# Substitutions in a minibinder for a DUF4369 domain-containing protein

The target is a DUF4369 domain-containing protein from Myxococcia.

Target sequence: MRRVWLVWWAWVALASGGAACGEGGEPLAEYFTVSGTLTSISHDASGRNAYLRLVSGTPETTMSESGTRFAGARAEFLMRLVPAGSYTLHAFVDMDGNASSADPVASSGDLVSPGRSLSVYSNVRADIADDAWSLMP

Starting binder sequence: QSPLFQWRLRVRVKDLYLERNGGDRAGALRRVHALHQFMKTPEFDAIVDYFRDQGYSDDELARILLEIVTARLAQ

This is the structural model for those sequences.
Amino acid sequence: MRRVWLVWWAWVALASGGAACGEGGEPLAEYFTVSGTLTSISHDASGRNAYLRLVSGTPETTMSESGTRFAGARAEFLMRLVPAGSYTLHAFVDMDGNASSADPVASSGDLVSPGRSLSVYSNVRADIADDAWSLMP
Amino acid sequence: QSPLFQWRLRVRVKDLYLERNGGDRAGALRRVHALHQFMKTPEFDAIVDYFRDQGYSDDELARILLEIVTARLAQ
């Protein structure tokens, strides 16, 4: 039964106005955007959702995410508030609409791009061209 | 477009968190990781569903979810 969830959320809604305010913290770290165009001509991705992750470290930690939808052969993406650093960009196109909304993961039949190293110390563009996609077996 | 909308909502909550709780880069990475893990849970999905049915705008929903996530991570 999920009735306890409703009571819990009522508590949070009542308390959120006062207690949730953080202390004045350290100044914001320098943040940048990562943006680009996904192009898929060789595979018909029109109307399909695409999901992107920017990861760093060992083990890999997801630092930023984006989602977009193809209009024809193209989709635009934007990741905001990316801390300065070195990352790997991963992207996939959900060709059959089965990706989970909570944790979208590529599955058989999706288009997958190879991991791409990015150095983010200013705003960066990272286009993914038509020839970068592979069908996931 | 339910999956894309739900994904974008999670991204918006994370962005709002970073705007409010800006700080050193190492701290930002740890906090983003914790947010991401919680927002993958069925608990978070149920929260989203509850508030979606209340008629909030997308921005209002993201701000409500921010308060919930902050309170949950404080535990």

All structures and binding effects here are computed rather than measured, so they may be mistaken.

## What does V11Q do to the starting design?

Predicted binding is weaker. The substitution makes a hydrophobic position in binder helix 1 polar, but neither version can be placed reliably on the target, so no contacts explain the result.

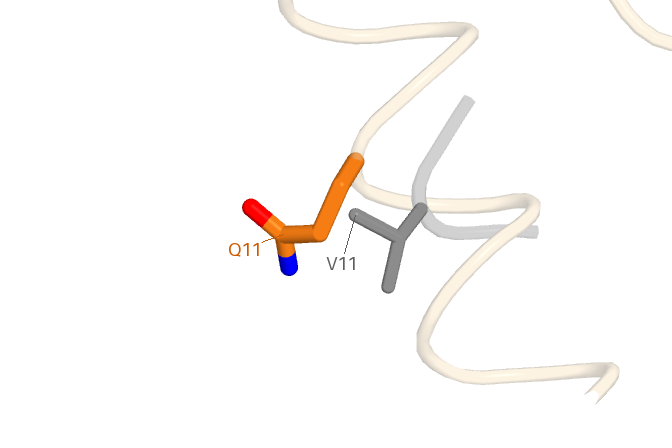
V11Q, with the old side chain gray and the new one orange; target residues, otherwise blue, are too distant to appear. Only one of the repeated predictions is pictured each time, with dashes for its possible hydrogen bonds; a bond that most other predictions lack is treated as absent in the text.

## How does L4K fare?

It weakens predicted binding. Lysine brings a positive charge to the beginning of binder helix 1, but the binding arrangement is uncertain before and after, leaving the cause unclear.

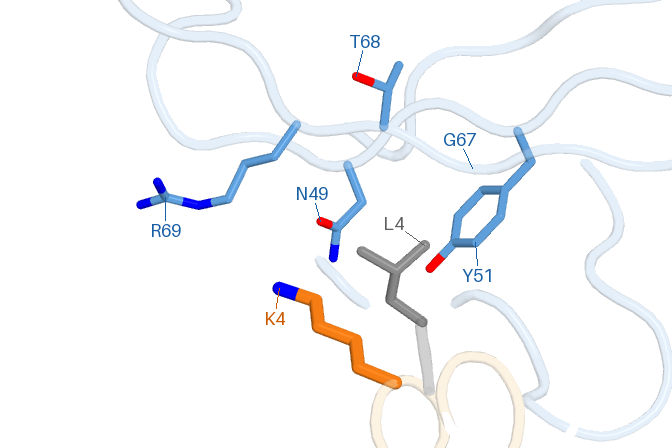
L4K beside target Asn49, Tyr51 and Arg69.

## What happens with E43P?

The variant is predicted to bind more weakly than the start. Proline could disturb binder helix 3, though there is no dependable model of either complex to check.

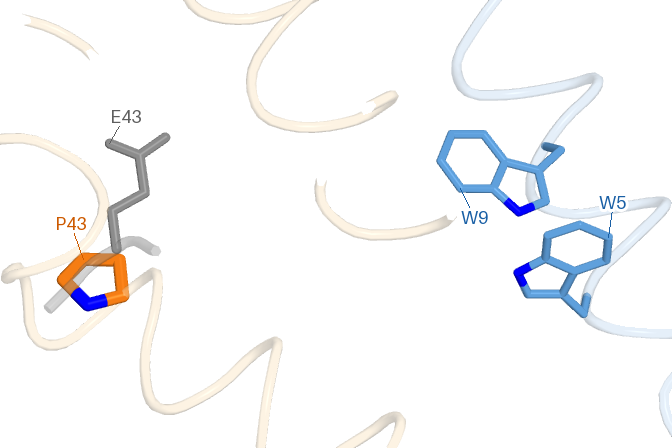
E43P with target Trp5 and Trp9.

## What comes of W7F?

Predicted binding is much stronger, and this design becomes the running best. The binder now has a well-defined position, with Phe7 in helix 1 resting against target Tyr51, Glu65, Ser66, Gly67 and Pro104. Both side chains are aromatic, so shape is a likely explanation: a single ring may fit between these strand and loop residues where tryptophan's larger double ring cannot.

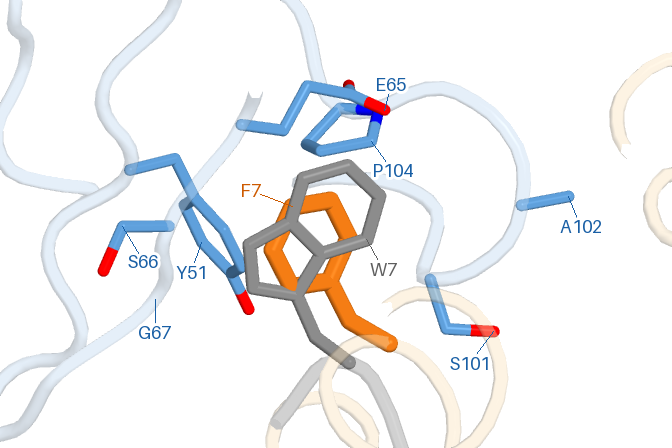
W7F among target Tyr51, Glu65, Ser66, Gly67 and Pro104.

## What is the effect of R10K?

Compared with the W7F design, predicted binding is weaker. Arg10, in binder helix 1, hydrogen-bonds to the backbone of target Ser101 and lies against Ala102. Lysine keeps that bond and adds one to the serine's side chain, but loses the alanine contact as the binder shifts. Since the charge is unchanged, arginine's broad, flat tip may be what suits this loop.

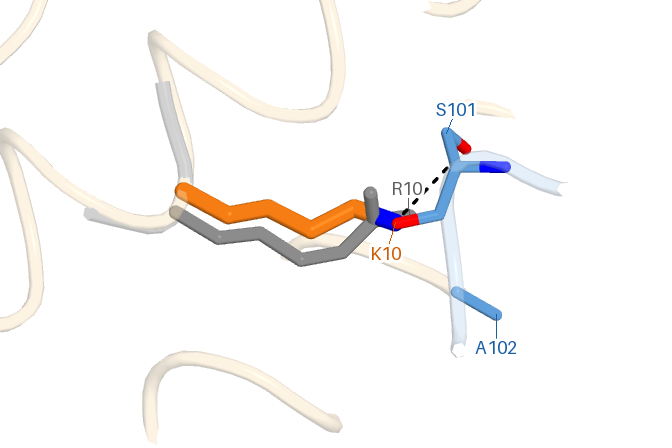
R10K next to target Ser101 and Ala102.

## What does V11Q do alongside Phe7?

This time predicted binding is much weaker. Binder Val11 sits against target Glu65, whereas glutamine only grazes it. The binder moves, and its Leu18 and Gly22 both lose contact with target Tyr31. A compact hydrophobic side chain may seat helix 1 better than a longer polar one.

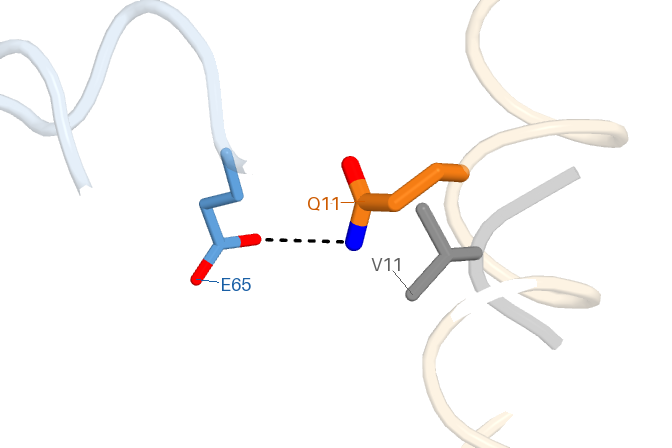
V11Q near target Glu65.

## How does R63E affect the design?

Predicted binding is about the same, and the substitution is not kept. Neither side chain at this position in binder helix 4 makes lasting contact with the target, which probably explains why reversing the charge matters little.

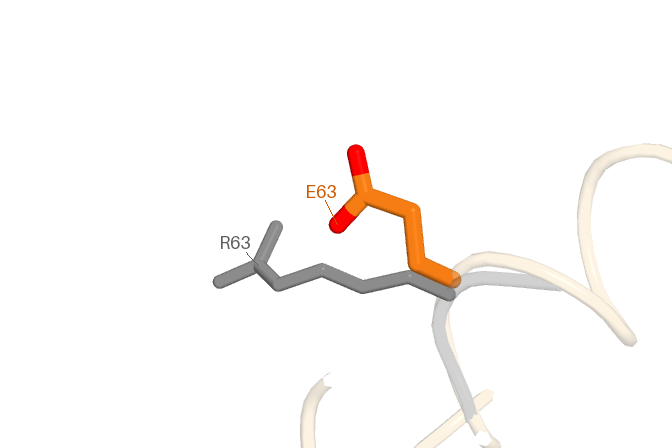
R63E, with no target residue near enough to show.

## What follows from K40F?

There is little change in predicted binding, so lysine stays. Lys40, in binder helix 2, touches target Ala102 and forms a salt bridge with Asp103; phenylalanine leans on target Glu65 instead. As the binder shifts, its Arg25 loses a salt bridge to target Glu30 while its Leu4 reaches target Tyr51. The gains and losses may roughly cancel.

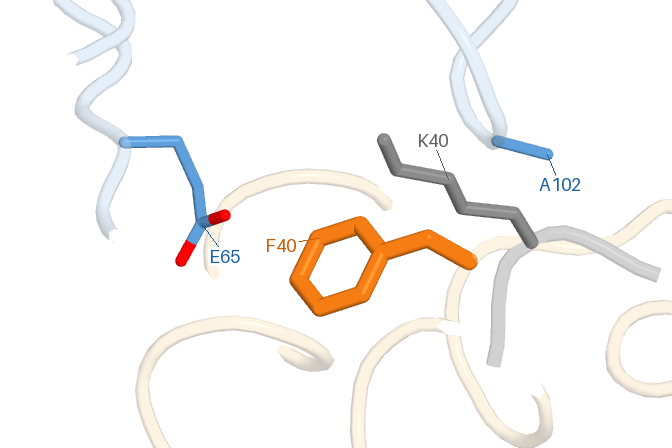
K40F with target Glu65 and Ala102.

## How does V11R turn out?

It makes predicted binding much weaker. Arginine keeps valine's contact with target Glu65, touches Ser66 and hydrogen-bonds to the backbones of Glu65 and Leu78. However, the binder moves, separating its Leu4 from target Arg69 and its Leu18 from target Tyr31. Making room for the long side chain seems to cost more along the helix than the new bonds repay.

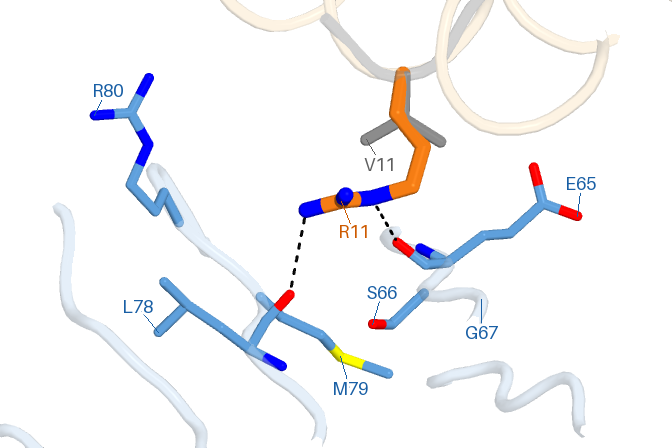
V11R beside target Glu65, Ser66 and Leu78.

## What does R10Q change?

Predicted binding becomes much weaker. Binder Arg10 engages target Ser101 and Ala102, but with glutamine the complex no longer has a reliable arrangement. Because lysine does less harm, positive charge and reach may both matter here, in addition to arginine's shape.

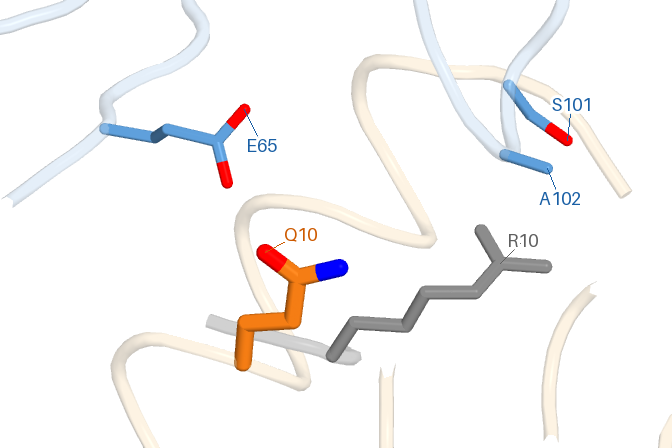
R10Q overlaid on the earlier pose, near target Glu65, Ser101 and Ala102.

## What happens with F7S?

The result is much weaker predicted binding. The binder gives up the ring that lies against target Tyr51, Gly67, Pro104 and their neighbours, and its placement becomes uncertain. Serine is probably too small and polar for a site where tryptophan seems too large.

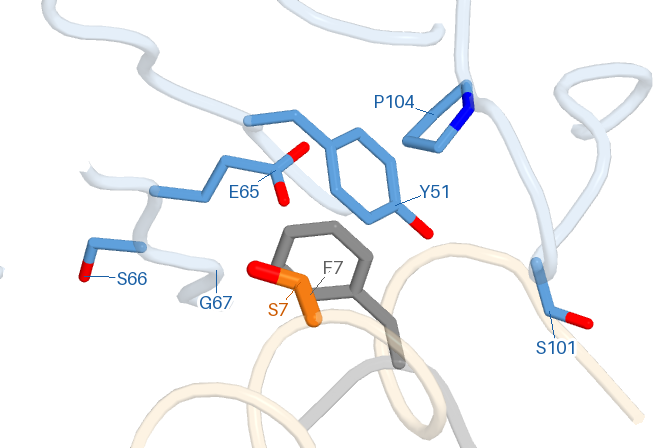
F7S overlaid on the earlier pose, among target Tyr51, Gly67 and Pro104.

## How does L18A fare?

Predicted binding is far weaker. Leu18, further along binder helix 1, nestles against target Tyr31 and Leu81, while alanine holds on to neither. The binder shifts, also losing the bonds from its Gly22 to target Tyr31 and from its Arg25 to target Glu30 and Ala84. Leucine's hydrophobic contact may keep those polar partners aligned.

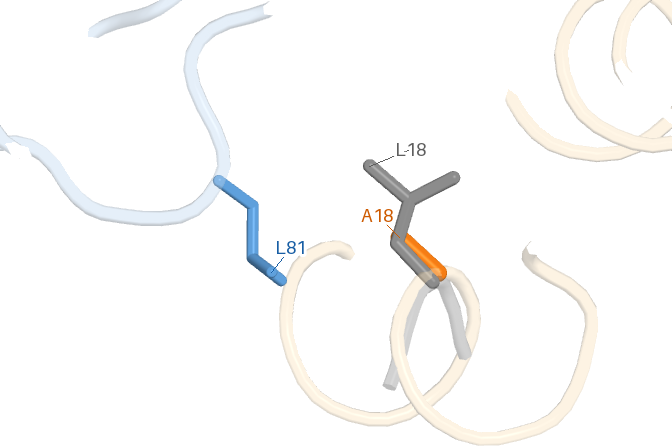
L18A beside target Leu81.

## What comes of H36R?

Predicted binding is stronger, and H36R joins W7F in the running best. His36, in binder helix 2, only brushes target Glu65. Arginine forms a salt bridge with it, and also rests on target Thr62 and hydrogen-bonds to its backbone. Its length and positive charge appear well matched to this acidic spot on the strand. Elsewhere, binder Leu29 gains contact with target Met63, although binder Gln6 loses a hydrogen bond to target Ser101.

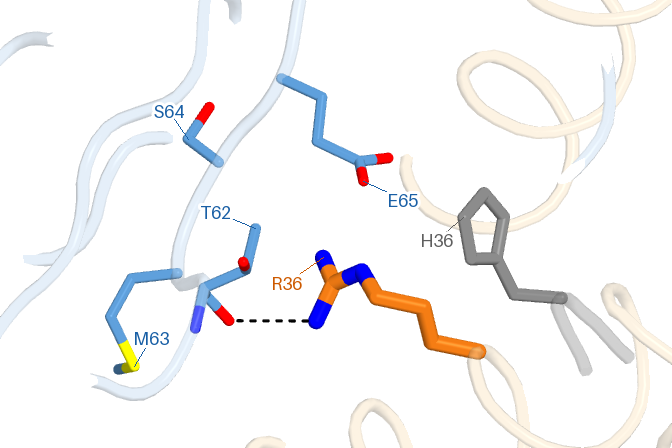
H36R along target Thr62, Met63, Ser64 and Glu65.

## What is the effect of V11Y?

Against the new running best, predicted binding is much weaker. With tyrosine replacing the valine that touches target Glu65, the binder cannot be positioned with confidence. Glutamine, arginine and tyrosine are all larger and more polar than valine, suggesting that space here is tight.

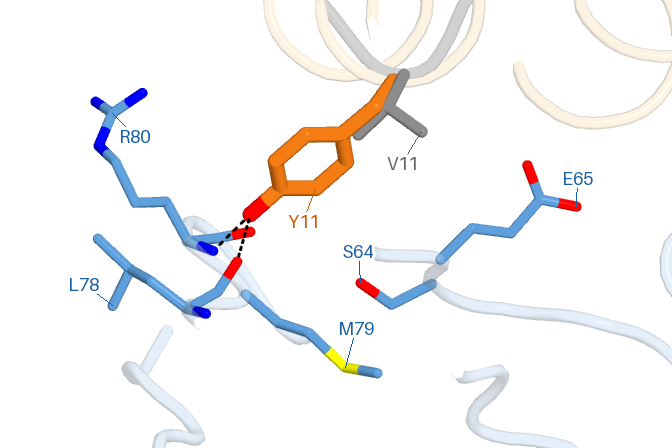
V11Y with target Glu65, Leu78 and Arg80.

## What does D59E do?

It leaves predicted binding essentially unchanged and is not carried forward. The substitution lengthens an acidic side chain in binder helix 4, and neither version engages the target steadily. Binder Leu29 slips off target Pro83 at no evident cost.

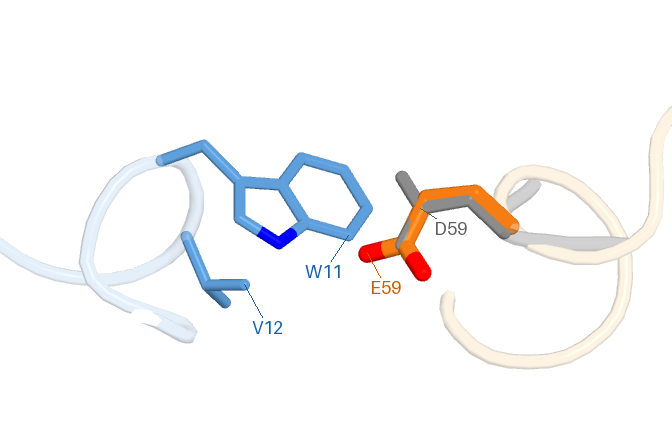
D59E with target Trp11 and Val12.

## How does E43F turn out?

Predicted binding stays roughly level, and the running best is unchanged. Neither glutamate nor phenylalanine at this position in binder helix 3 has a persistent target partner, so the ring probably has nothing to add. The binder shifts and trades some contacts elsewhere.

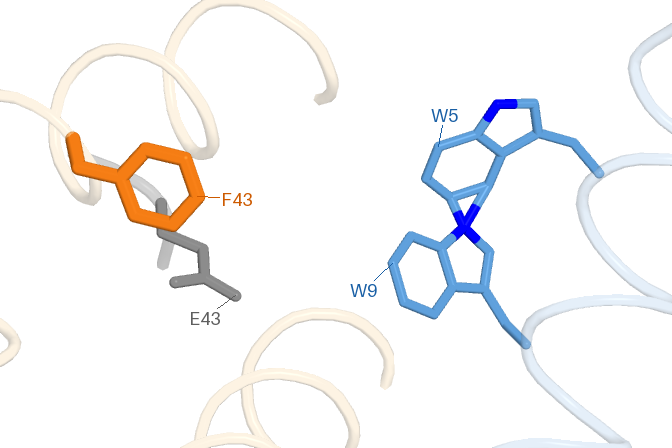
E43F with target Trp5 and Trp9.

## What follows from R36Q?

Weaker binding is predicted. Binder position 36 loses its salt bridge to target Glu65 and its hold on Thr62, with glutamine bonding instead to the backbone of target Ala102. Binder Leu18 also comes away from target Tyr31 and Leu81. Like histidine, glutamine may lack the reach and steady charge to tie helix 2 to the strand.

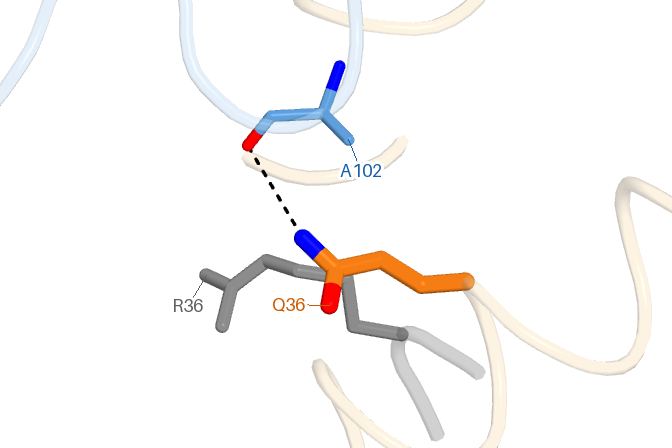
R36Q beside target Ala102.

## What does L4Q change?

Predicted binding is much weaker. Binder Leu4 lies across target Asn49, Gly67, Thr68 and Arg69. Glutamine hydrogen-bonds to target Asn49, Tyr51 and the Thr68 backbone, but retains close packing only with Asn49. The binder moves, and its Arg36 loses the hydrogen bond to target Thr62. New polar bonds seem a poor trade for leucine's nonpolar surface, consistent with the earlier L4K result.

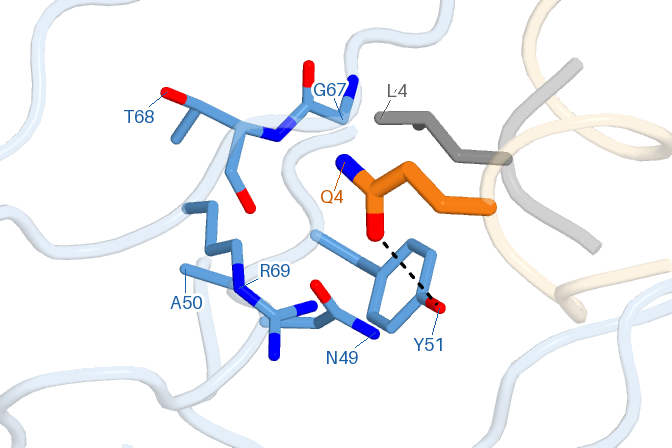
L4Q among target Asn49, Tyr51, Gly67, Thr68 and Arg69.

## How does R72V affect the design?

Predicted binding hardly moves, and arginine is retained. Arg72, in binder helix 4, has no stable target contact, and valine only skims target Trp9, probably too lightly to matter.

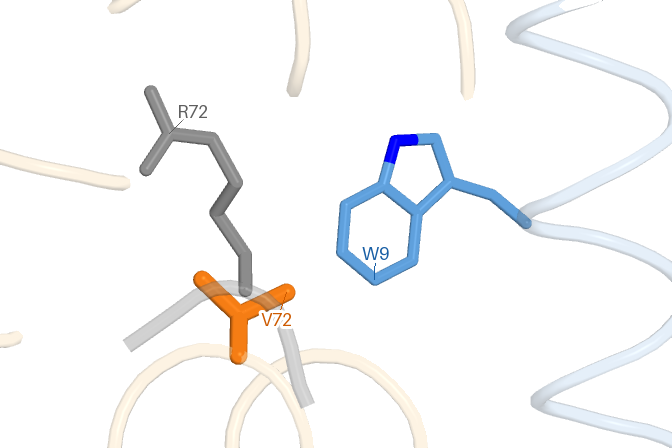
R72V near target Trp9.

## The design with W7F and H36R

The best design overall carries W7F and H36R. Its predicted binding is much stronger than that of the start, and its interface is modelled with confidence.

Final binder sequence: QSPLFQFRLRVRVKDLYLERNGGDRAGALRRVHALRQFMKTPEFDAIVDYFRDQGYSDDELARILLEIVTARLAQ

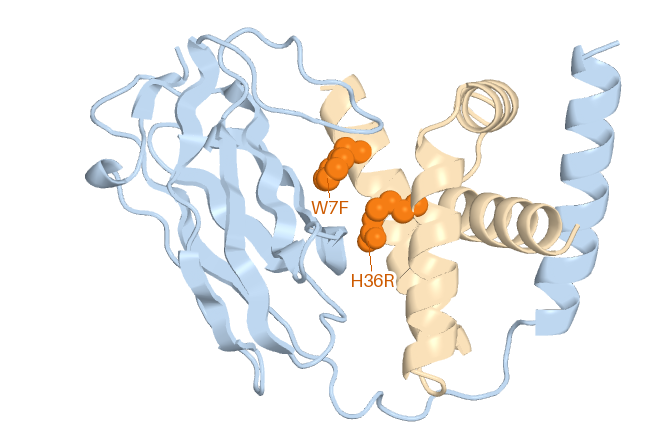
The whole complex, with the target pale blue, the binder pale orange, and the W7F and H36R side chains as orange spheres.

## What this target wants from a binder

The predictions favor a row of well-sized hydrophobic side chains along binder helix 1. Phe7 fits against target Tyr51, Gly67 and Pro104, Leu4 covers the strands around target Asn49 and Thr68, and Leu18 meets target Tyr31 and Leu81. Between them, compact Val11 outperforms every larger replacement tried.

They also favor long, positively charged side chains beside that row: binder Arg10 at the target's Ser101–Ala102 loop, and binder Arg36 at target Thr62 and Glu65. Further modelled salt bridges join binder Asp15 and Glu19 to target Arg80, and binder Arg25 to target Glu30, though no trial tests them directly.

The changes to avoid, on these predictions, are tryptophan or serine at binder position 7, polar residues at 4, bulk at 11, and shorter side chains at 10, 18 or 36. Extra hydrogen bonds do not appear to compensate for unseating the binder, and the substitutions tried in helices 3 and 4, away from the main interface, bring no predicted gain.